# Antibody variants against a UspA domain, one mutation at a time

The target is a UspA domain-containing protein: MHKILVAVDGSEHSERAVRYLIGLIQDGGLLGGSVEVHLVNVQPLLPTRIAQDMAGDELDRYYDEKSAEDLQKAIALLQQEGIAFTIHMLQGDAASKIIAASQSLGCDSIILGSHGNGFLAGIFLGSVAAKVVQLSNIPITLVK

The starting binder is an antibody Fv, with heavy and light variable domains: VH: QVQLQESGPGLVKPSQTLSLTCSFSGFSATSSLFEVGWIRQPSGKGLEWLAYIRADDSTSYNPSLKSRLTISKDTSKNQVSLKITSVTAADTAVYFCARIQNQIFSYWGQGTLVTVSS VL: DIQMTQSTSSLSASVGDRVTITCRASQRLYGMLAWYQQKPGKAVKLLIYYADLLESGVPSRFSGSGSGTDYTLTISSLQQEDFATYFCQQHDSLPYTFGQGTKLEIK

Residues are numbered sequentially along each chain shown, not by an antibody numbering scheme. All structures and binding effects described here are computed, and none has been measured.

The site spans target helices and strands. The helices present acidic Asp60 and Asp64, nonpolar Ala68 and Ile75, and, further along the chain, Ser104 and Leu105. The strands supply Lys3, Glu36 and the stretch from Thr86 to Gln91. Each design makes one mutation in the running best, initially the starting antibody, and is compared with it.

## 1. Heavy Leu33

What does asparagine in place of heavy Leu33 do?

Result: Predicted binding is far weaker. In CDR-H1, the heavy chain's first binding loop, leucine nestles among target Ala68, Ile75, Ile87 and Met89. The variant has no reliable modelled binding position. Asparagine is similar in size but polar, so it probably suits this greasy patch poorly.

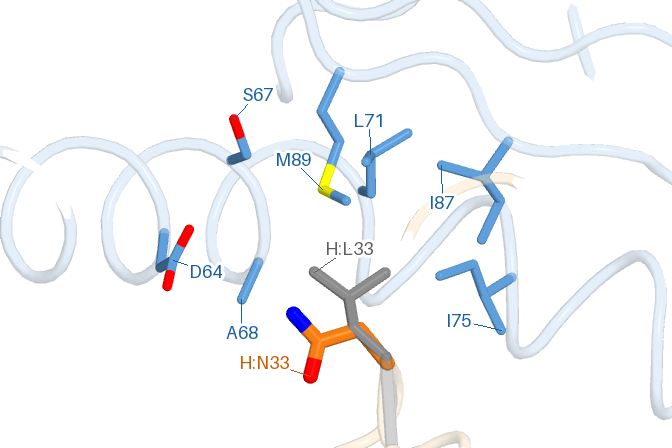
Asparagine (orange) in place of heavy Leu33 (gray), overlaid on the earlier pose, with target residues including Ala68, Ile75, Ile87 and Met89 in blue. These views use one predicted model apiece and draw its polar contacts as dashes; the discussion ignores those that don't recur across predictions.

## 2. Light Ser56

How does proline in place of light Ser56 fare?

Result: The calculation strongly disfavors it. This CDR-L2 serine hydrogen-bonds to target Asp60, whereas the proline design cannot be placed with confidence. Proline has neither a hydroxyl nor a backbone NH to donate a hydrogen bond, and it restricts the backbone. Either effect could contribute.

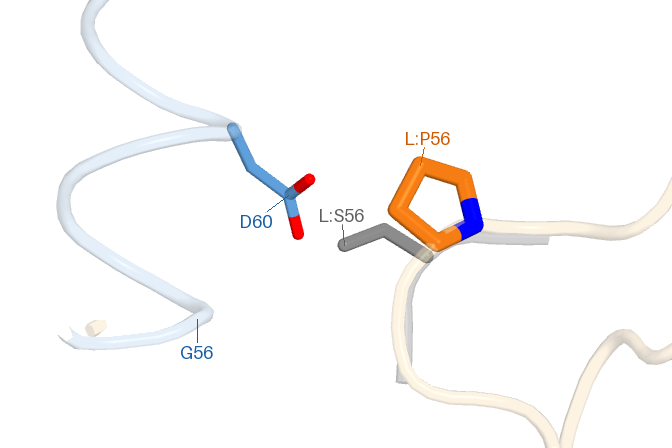
Proline in place of light Ser56, overlaid on the earlier pose beside target Gly56 and Asp60.

## 3. Heavy Arg54

What happens with asparagine in place of heavy Arg54?

Result: The mutation is predicted to destabilize the complex greatly. The CDR-H2 arginine only grazes target Phe85, yet with the shorter, neutral asparagine no dependable binding arrangement emerges. That faint contact does not explain so large a loss.

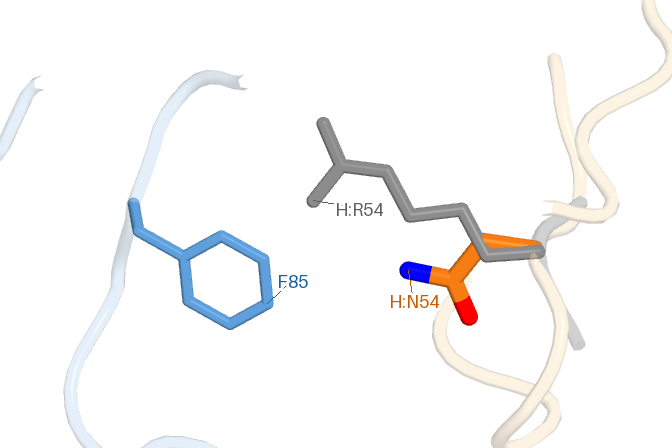
Asparagine in place of heavy Arg54, overlaid on the earlier pose near target Phe85.

## 4. Light Tyr30

What is the effect of lysine in place of light Tyr30?

Result: Modelled binding is much weaker. The CDR-L1 tyrosine lies against target Ser104, Leu105 and Gly106, while the lysine design's placement is uncertain. Lysine may give up the ring's packing without making useful contacts in return.

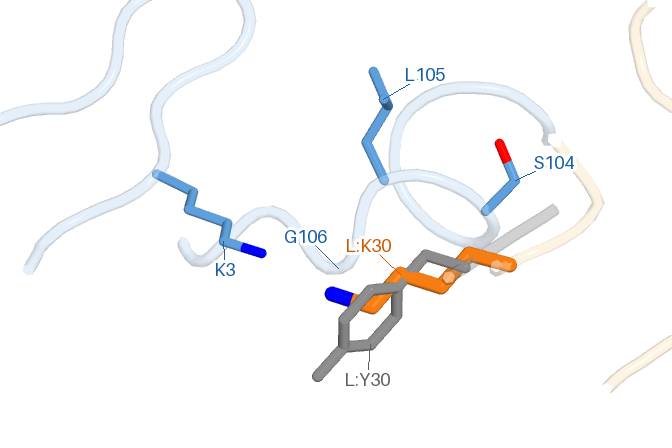
Lysine in place of light Tyr30, with target Lys3, Ser104, Leu105 and Gly106.

## 5. Heavy Gln103

How does threonine in place of heavy Gln103 compare?

Result: It is heavily disfavored by the calculation. This CDR-H3 glutamine rests against target Thr86 and hydrogen-bonds to the backbone of target Ile87. The variant yields no trustworthy complex. Threonine is also polar, but it is shorter and branched, and may not reach the strand's backbone.

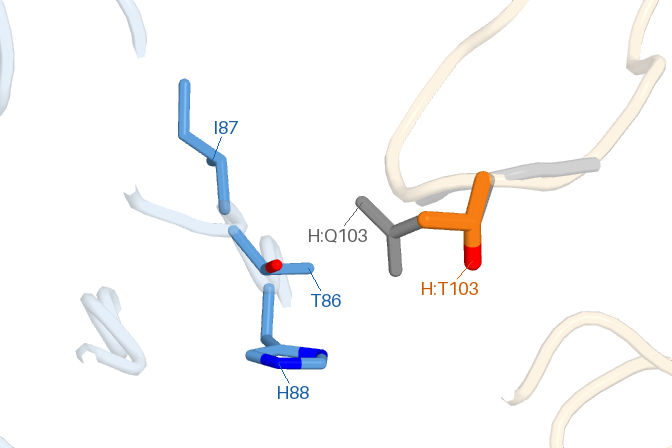
Threonine in place of heavy Gln103, overlaid on the earlier pose along target Thr86, Ile87 and His88.

## 6. Light Leu53

What follows from lysine in place of light Leu53?

Result: Predicted binding weakens sharply. The CDR-L2 leucine just brushes target Leu90 and Lys97, and the variant has no convincing fit. A new positive charge near target Lys97 might be repelled, though such marginal contacts make this a tentative explanation.

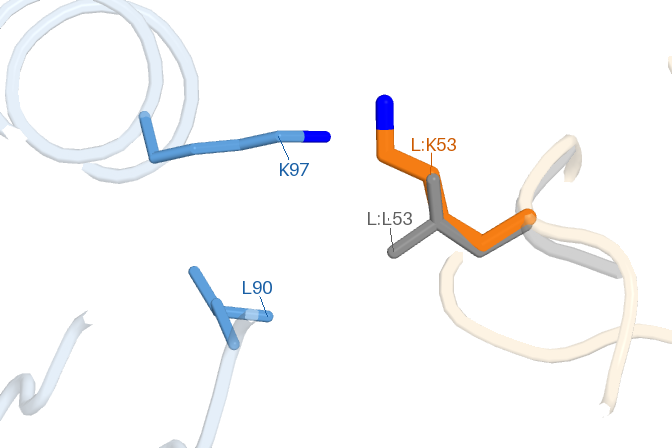
Lysine in place of light Leu53, overlaid on the earlier pose near target Leu90 and Lys97.

## 7. Light Asp52

What does phenylalanine in place of light Asp52 change?

Result: A large destabilization of the complex is predicted. This CDR-L2 aspartate has no consistent contact with the target, yet exchanging its small acidic side chain for an aromatic ring leaves the antibody's placement unresolved. The contacts offer no explanation, although an effect on loop shape is possible.

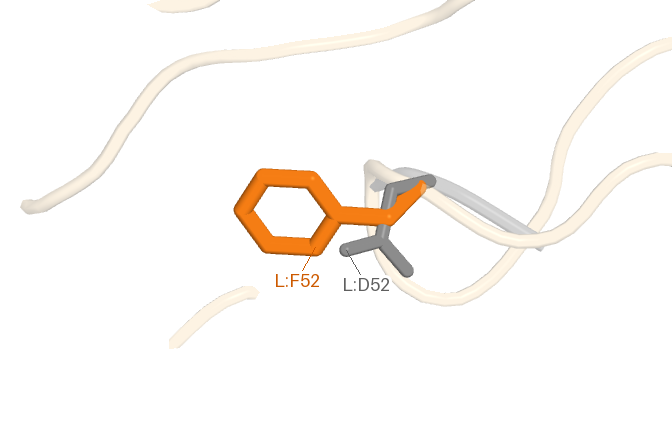
Phenylalanine in place of light Asp52, overlaid on the earlier pose, with no target residue near enough to draw.

## 8. Light Tyr30

How does arginine in place of light Tyr30 fare?

Result: Predicted binding is far stronger, and this design becomes the running best. Where tyrosine lay against target Ser104 through Gly106, arginine keeps contact with Leu105, hydrogen-bonds through its backbone to Ser104 and forms a salt bridge with target Glu36. It also approaches the like charge of target Lys3, apparently a tolerable cost.

Since lysine fared poorly here, positive charge alone seems insufficient. Arginine's longer reach and flat guanidinium group may let it pair and pack at once. Elsewhere, the backbone of heavy Gln1 gains a hydrogen bond to target Asp57, and light Met32 loses contact with target Leu105.

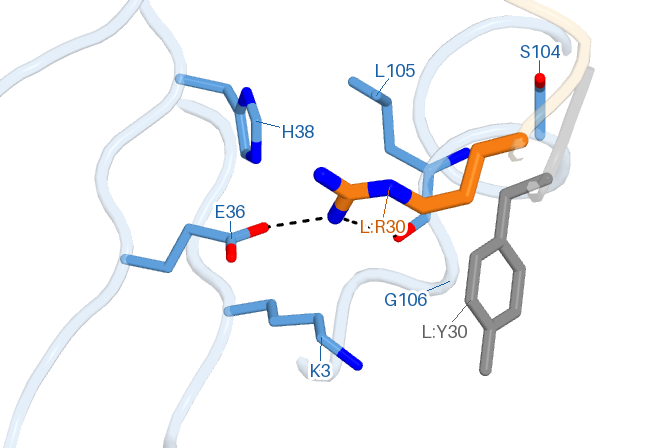
Arginine in place of light Tyr30, with target Lys3, Glu36, His38, Ser104, Leu105 and Gly106.

## 9. Heavy Arg99

With light Arg30 carried forward, what does lysine in place of heavy Arg99 do?

Result: The calculation disfavors it by a wide margin. The CDR-H3 arginine forms a salt bridge with target Asp64, and the lysine design cannot be positioned reliably. The charge is unchanged, so the loss may reflect lysine's shorter reach or different hydrogen-bonding geometry.

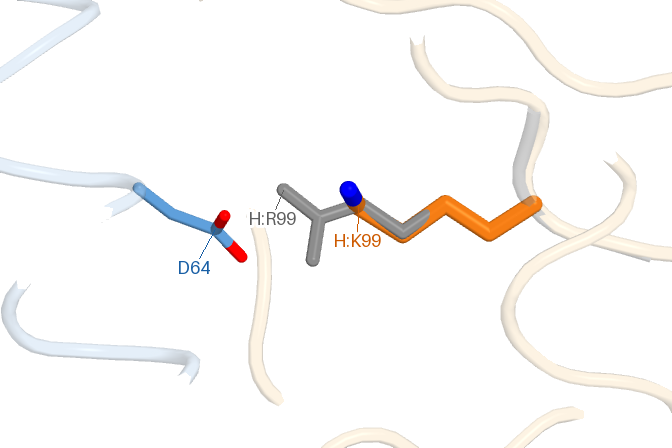
Lysine in place of heavy Arg99, overlaid on the earlier pose beside target Asp64.

## 10. Heavy Gln101

What happens with asparagine in place of heavy Gln101?

Result: Computed binding is far weaker. This CDR-H3 glutamine hydrogen-bonds to target Asp64 and leans on target Met89, while the variant's binding position is uncertain. Asparagine keeps the amide but is one methylene shorter, perhaps too short to serve both partners.

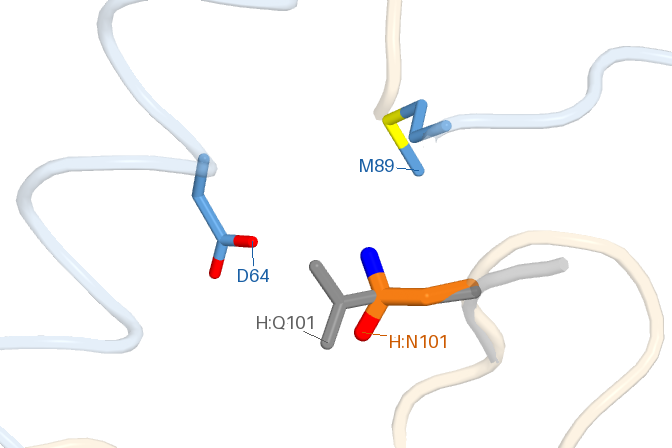
Asparagine in place of heavy Gln101, overlaid on the earlier pose with target Asp64 and Met89.

## 11. Light Arg30

What is the effect of glutamate in place of light Arg30?

Result: It is predicted to destabilize the complex severely. Arginine pairs with target Glu36 and contacts target Ser104 and Leu105, whereas glutamate gives no credible bound arrangement. Reversing the charge probably turns attraction to Glu36 into repulsion, and nearby target Lys3 does not appear to compensate.

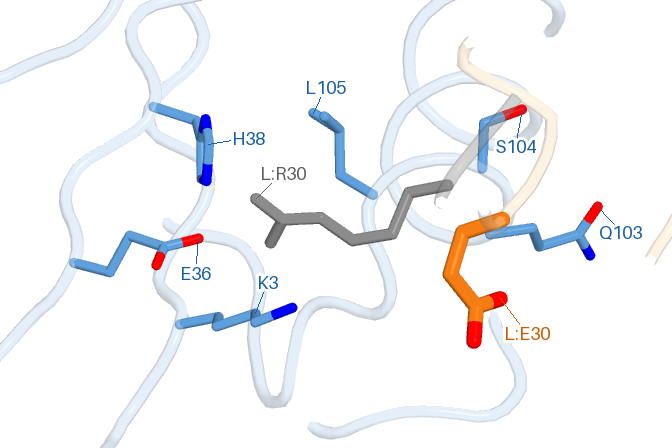
Glutamate in place of light Arg30, with target Lys3, Glu36, His38, Gln103, Ser104 and Leu105.

## 12. Light Tyr49

How does phenylalanine in place of light Tyr49 compare?

Result: Predicted binding is weaker. This framework tyrosine makes only glancing contact with target Gln91. The variant is modelled in a different pose, with phenylalanine against target Gln79. Only a hydroxyl has been removed, so that group may help maintain the earlier arrangement, though the contacts do not show how.

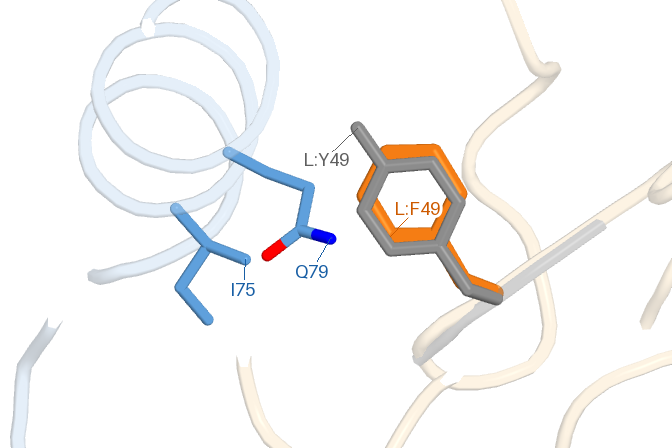
Phenylalanine in place of light Tyr49, with the earlier binder overlaid on the new pose near target Ile75 and Gln79.

## 13. Heavy Gln101

What does arginine in place of heavy Gln101 change?

Result: The mutation is favored by the calculation and joins light Arg30 in the running best. The hydrogen bond to target Asp64 becomes a salt bridge, while contact with target Met89 remains. Arginine plausibly suits this spot because its long stem can lie along methionine while its charged tip meets aspartate. Elsewhere, heavy Gln1 loses its backbone hydrogen bond to target Asp57.

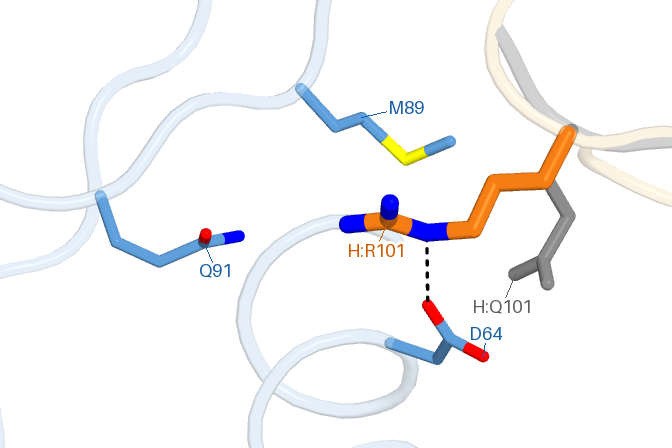
Arginine in place of heavy Gln101, with target Asp64, Met89 and Gln91.

## 14. Heavy Arg101

What follows from histidine in place of heavy Arg101?

Result: Binding is predicted to be much weaker. Arginine engages target Asp64 and Met89, but histidine holds no lasting target contact. The antibody shifts, separating heavy Asp56 from target Gln79 and light Met32 from target His88. Histidine is shorter and mostly neutral, and together with the asparagine result this suggests that reach matters here.

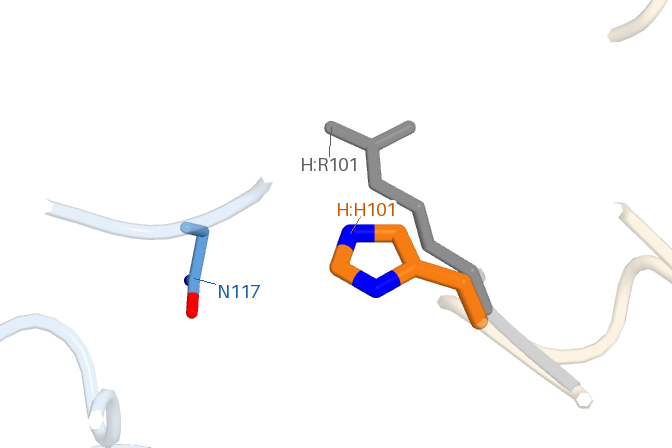
Histidine in place of heavy Arg101, with the earlier binder overlaid on the new pose near target Asn117.

## 15. Heavy Ser32

How does proline in place of heavy Ser32 fare?

Result: It is predicted to stabilize the complex and is kept in the running best. Both serine and proline sit against target Gln72 and Ile75, so no new partner explains the gain. Proline's nonpolar ring may fit Ile75 better, or it may stiffen CDR-H1 in a useful shape.

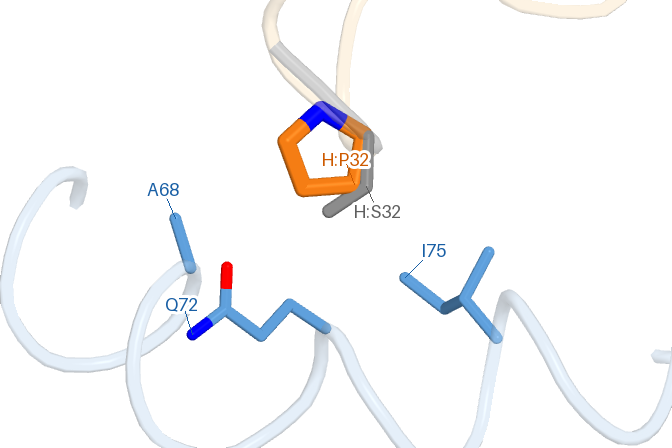
Proline in place of heavy Ser32, with target Ala68, Gln72 and Ile75.

## The best design

Design 15 is the best overall: VH: QVQLQESGPGLVKPSQTLSLTCSFSGFSATSPLFEVGWIRQPSGKGLEWLAYIRADDSTSYNPSLKSRLTISKDTSKNQVSLKITSVTAADTAVYFCARIRNQIFSYWGQGTLVTVSS VL: DIQMTQSTSSLSASVGDRVTITCRASQRLRGMLAWYQQKPGKAVKLLIYYADLLESGVPSRFSGSGSGTDYTLTISSLQQEDFATYFCQQHDSLPYTFGQGTKLEIK

It carries arginine in place of light Tyr30, arginine in place of heavy Gln101 and proline in place of heavy Ser32. Its predicted binding is far stronger than the starting antibody's, and its interface is modelled with confidence.

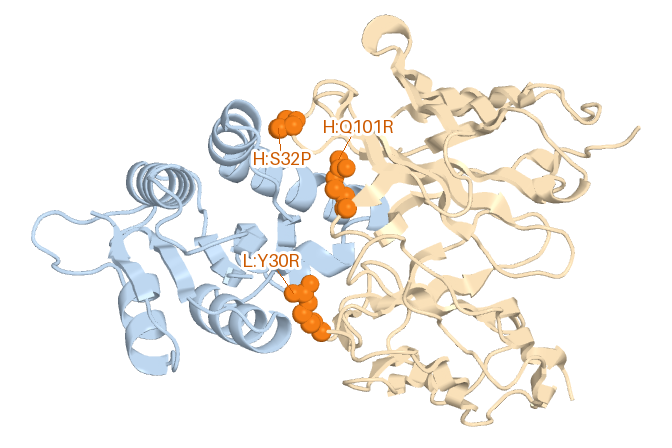
The whole final complex, with the target pale blue, the binder pale orange and the side chains that differ from the start as orange spheres.

## What this target wants from a binder

The predictions favor arginine where an acidic target residue lies beside a nonpolar one. Light Arg30 spans target Glu36 and Leu105, and heavy Arg101 spans target Asp64 and Met89. Arginine is also preferred to lysine at heavy position 99, although its earlier salt bridge is not among the final contacts.

Against the target helix bearing Ala68 and Ile75, the calculation favors nonpolar side chains, namely heavy Pro32 and Leu33. Along the strand, the best model uses amides: heavy Asn102 and Gln103 hydrogen-bond to the backbone of target Met89 and Ile87, respectively. Tyrosines add both packing and hydrogen bonds, light Tyr50 at target His88 and heavy Tyr107 at target Asp60, though neither they nor heavy Asn102 are varied here.

The predictions argue against shorter side chains at heavy 101 and 103, asparagine at heavy 33, lysine or glutamate at light 30, and proline at light 56. They also favor keeping heavy Arg54 and light Tyr49, Asp52 and Leu53 over the replacements tried, so a residue with little target contact should not be assumed free to change.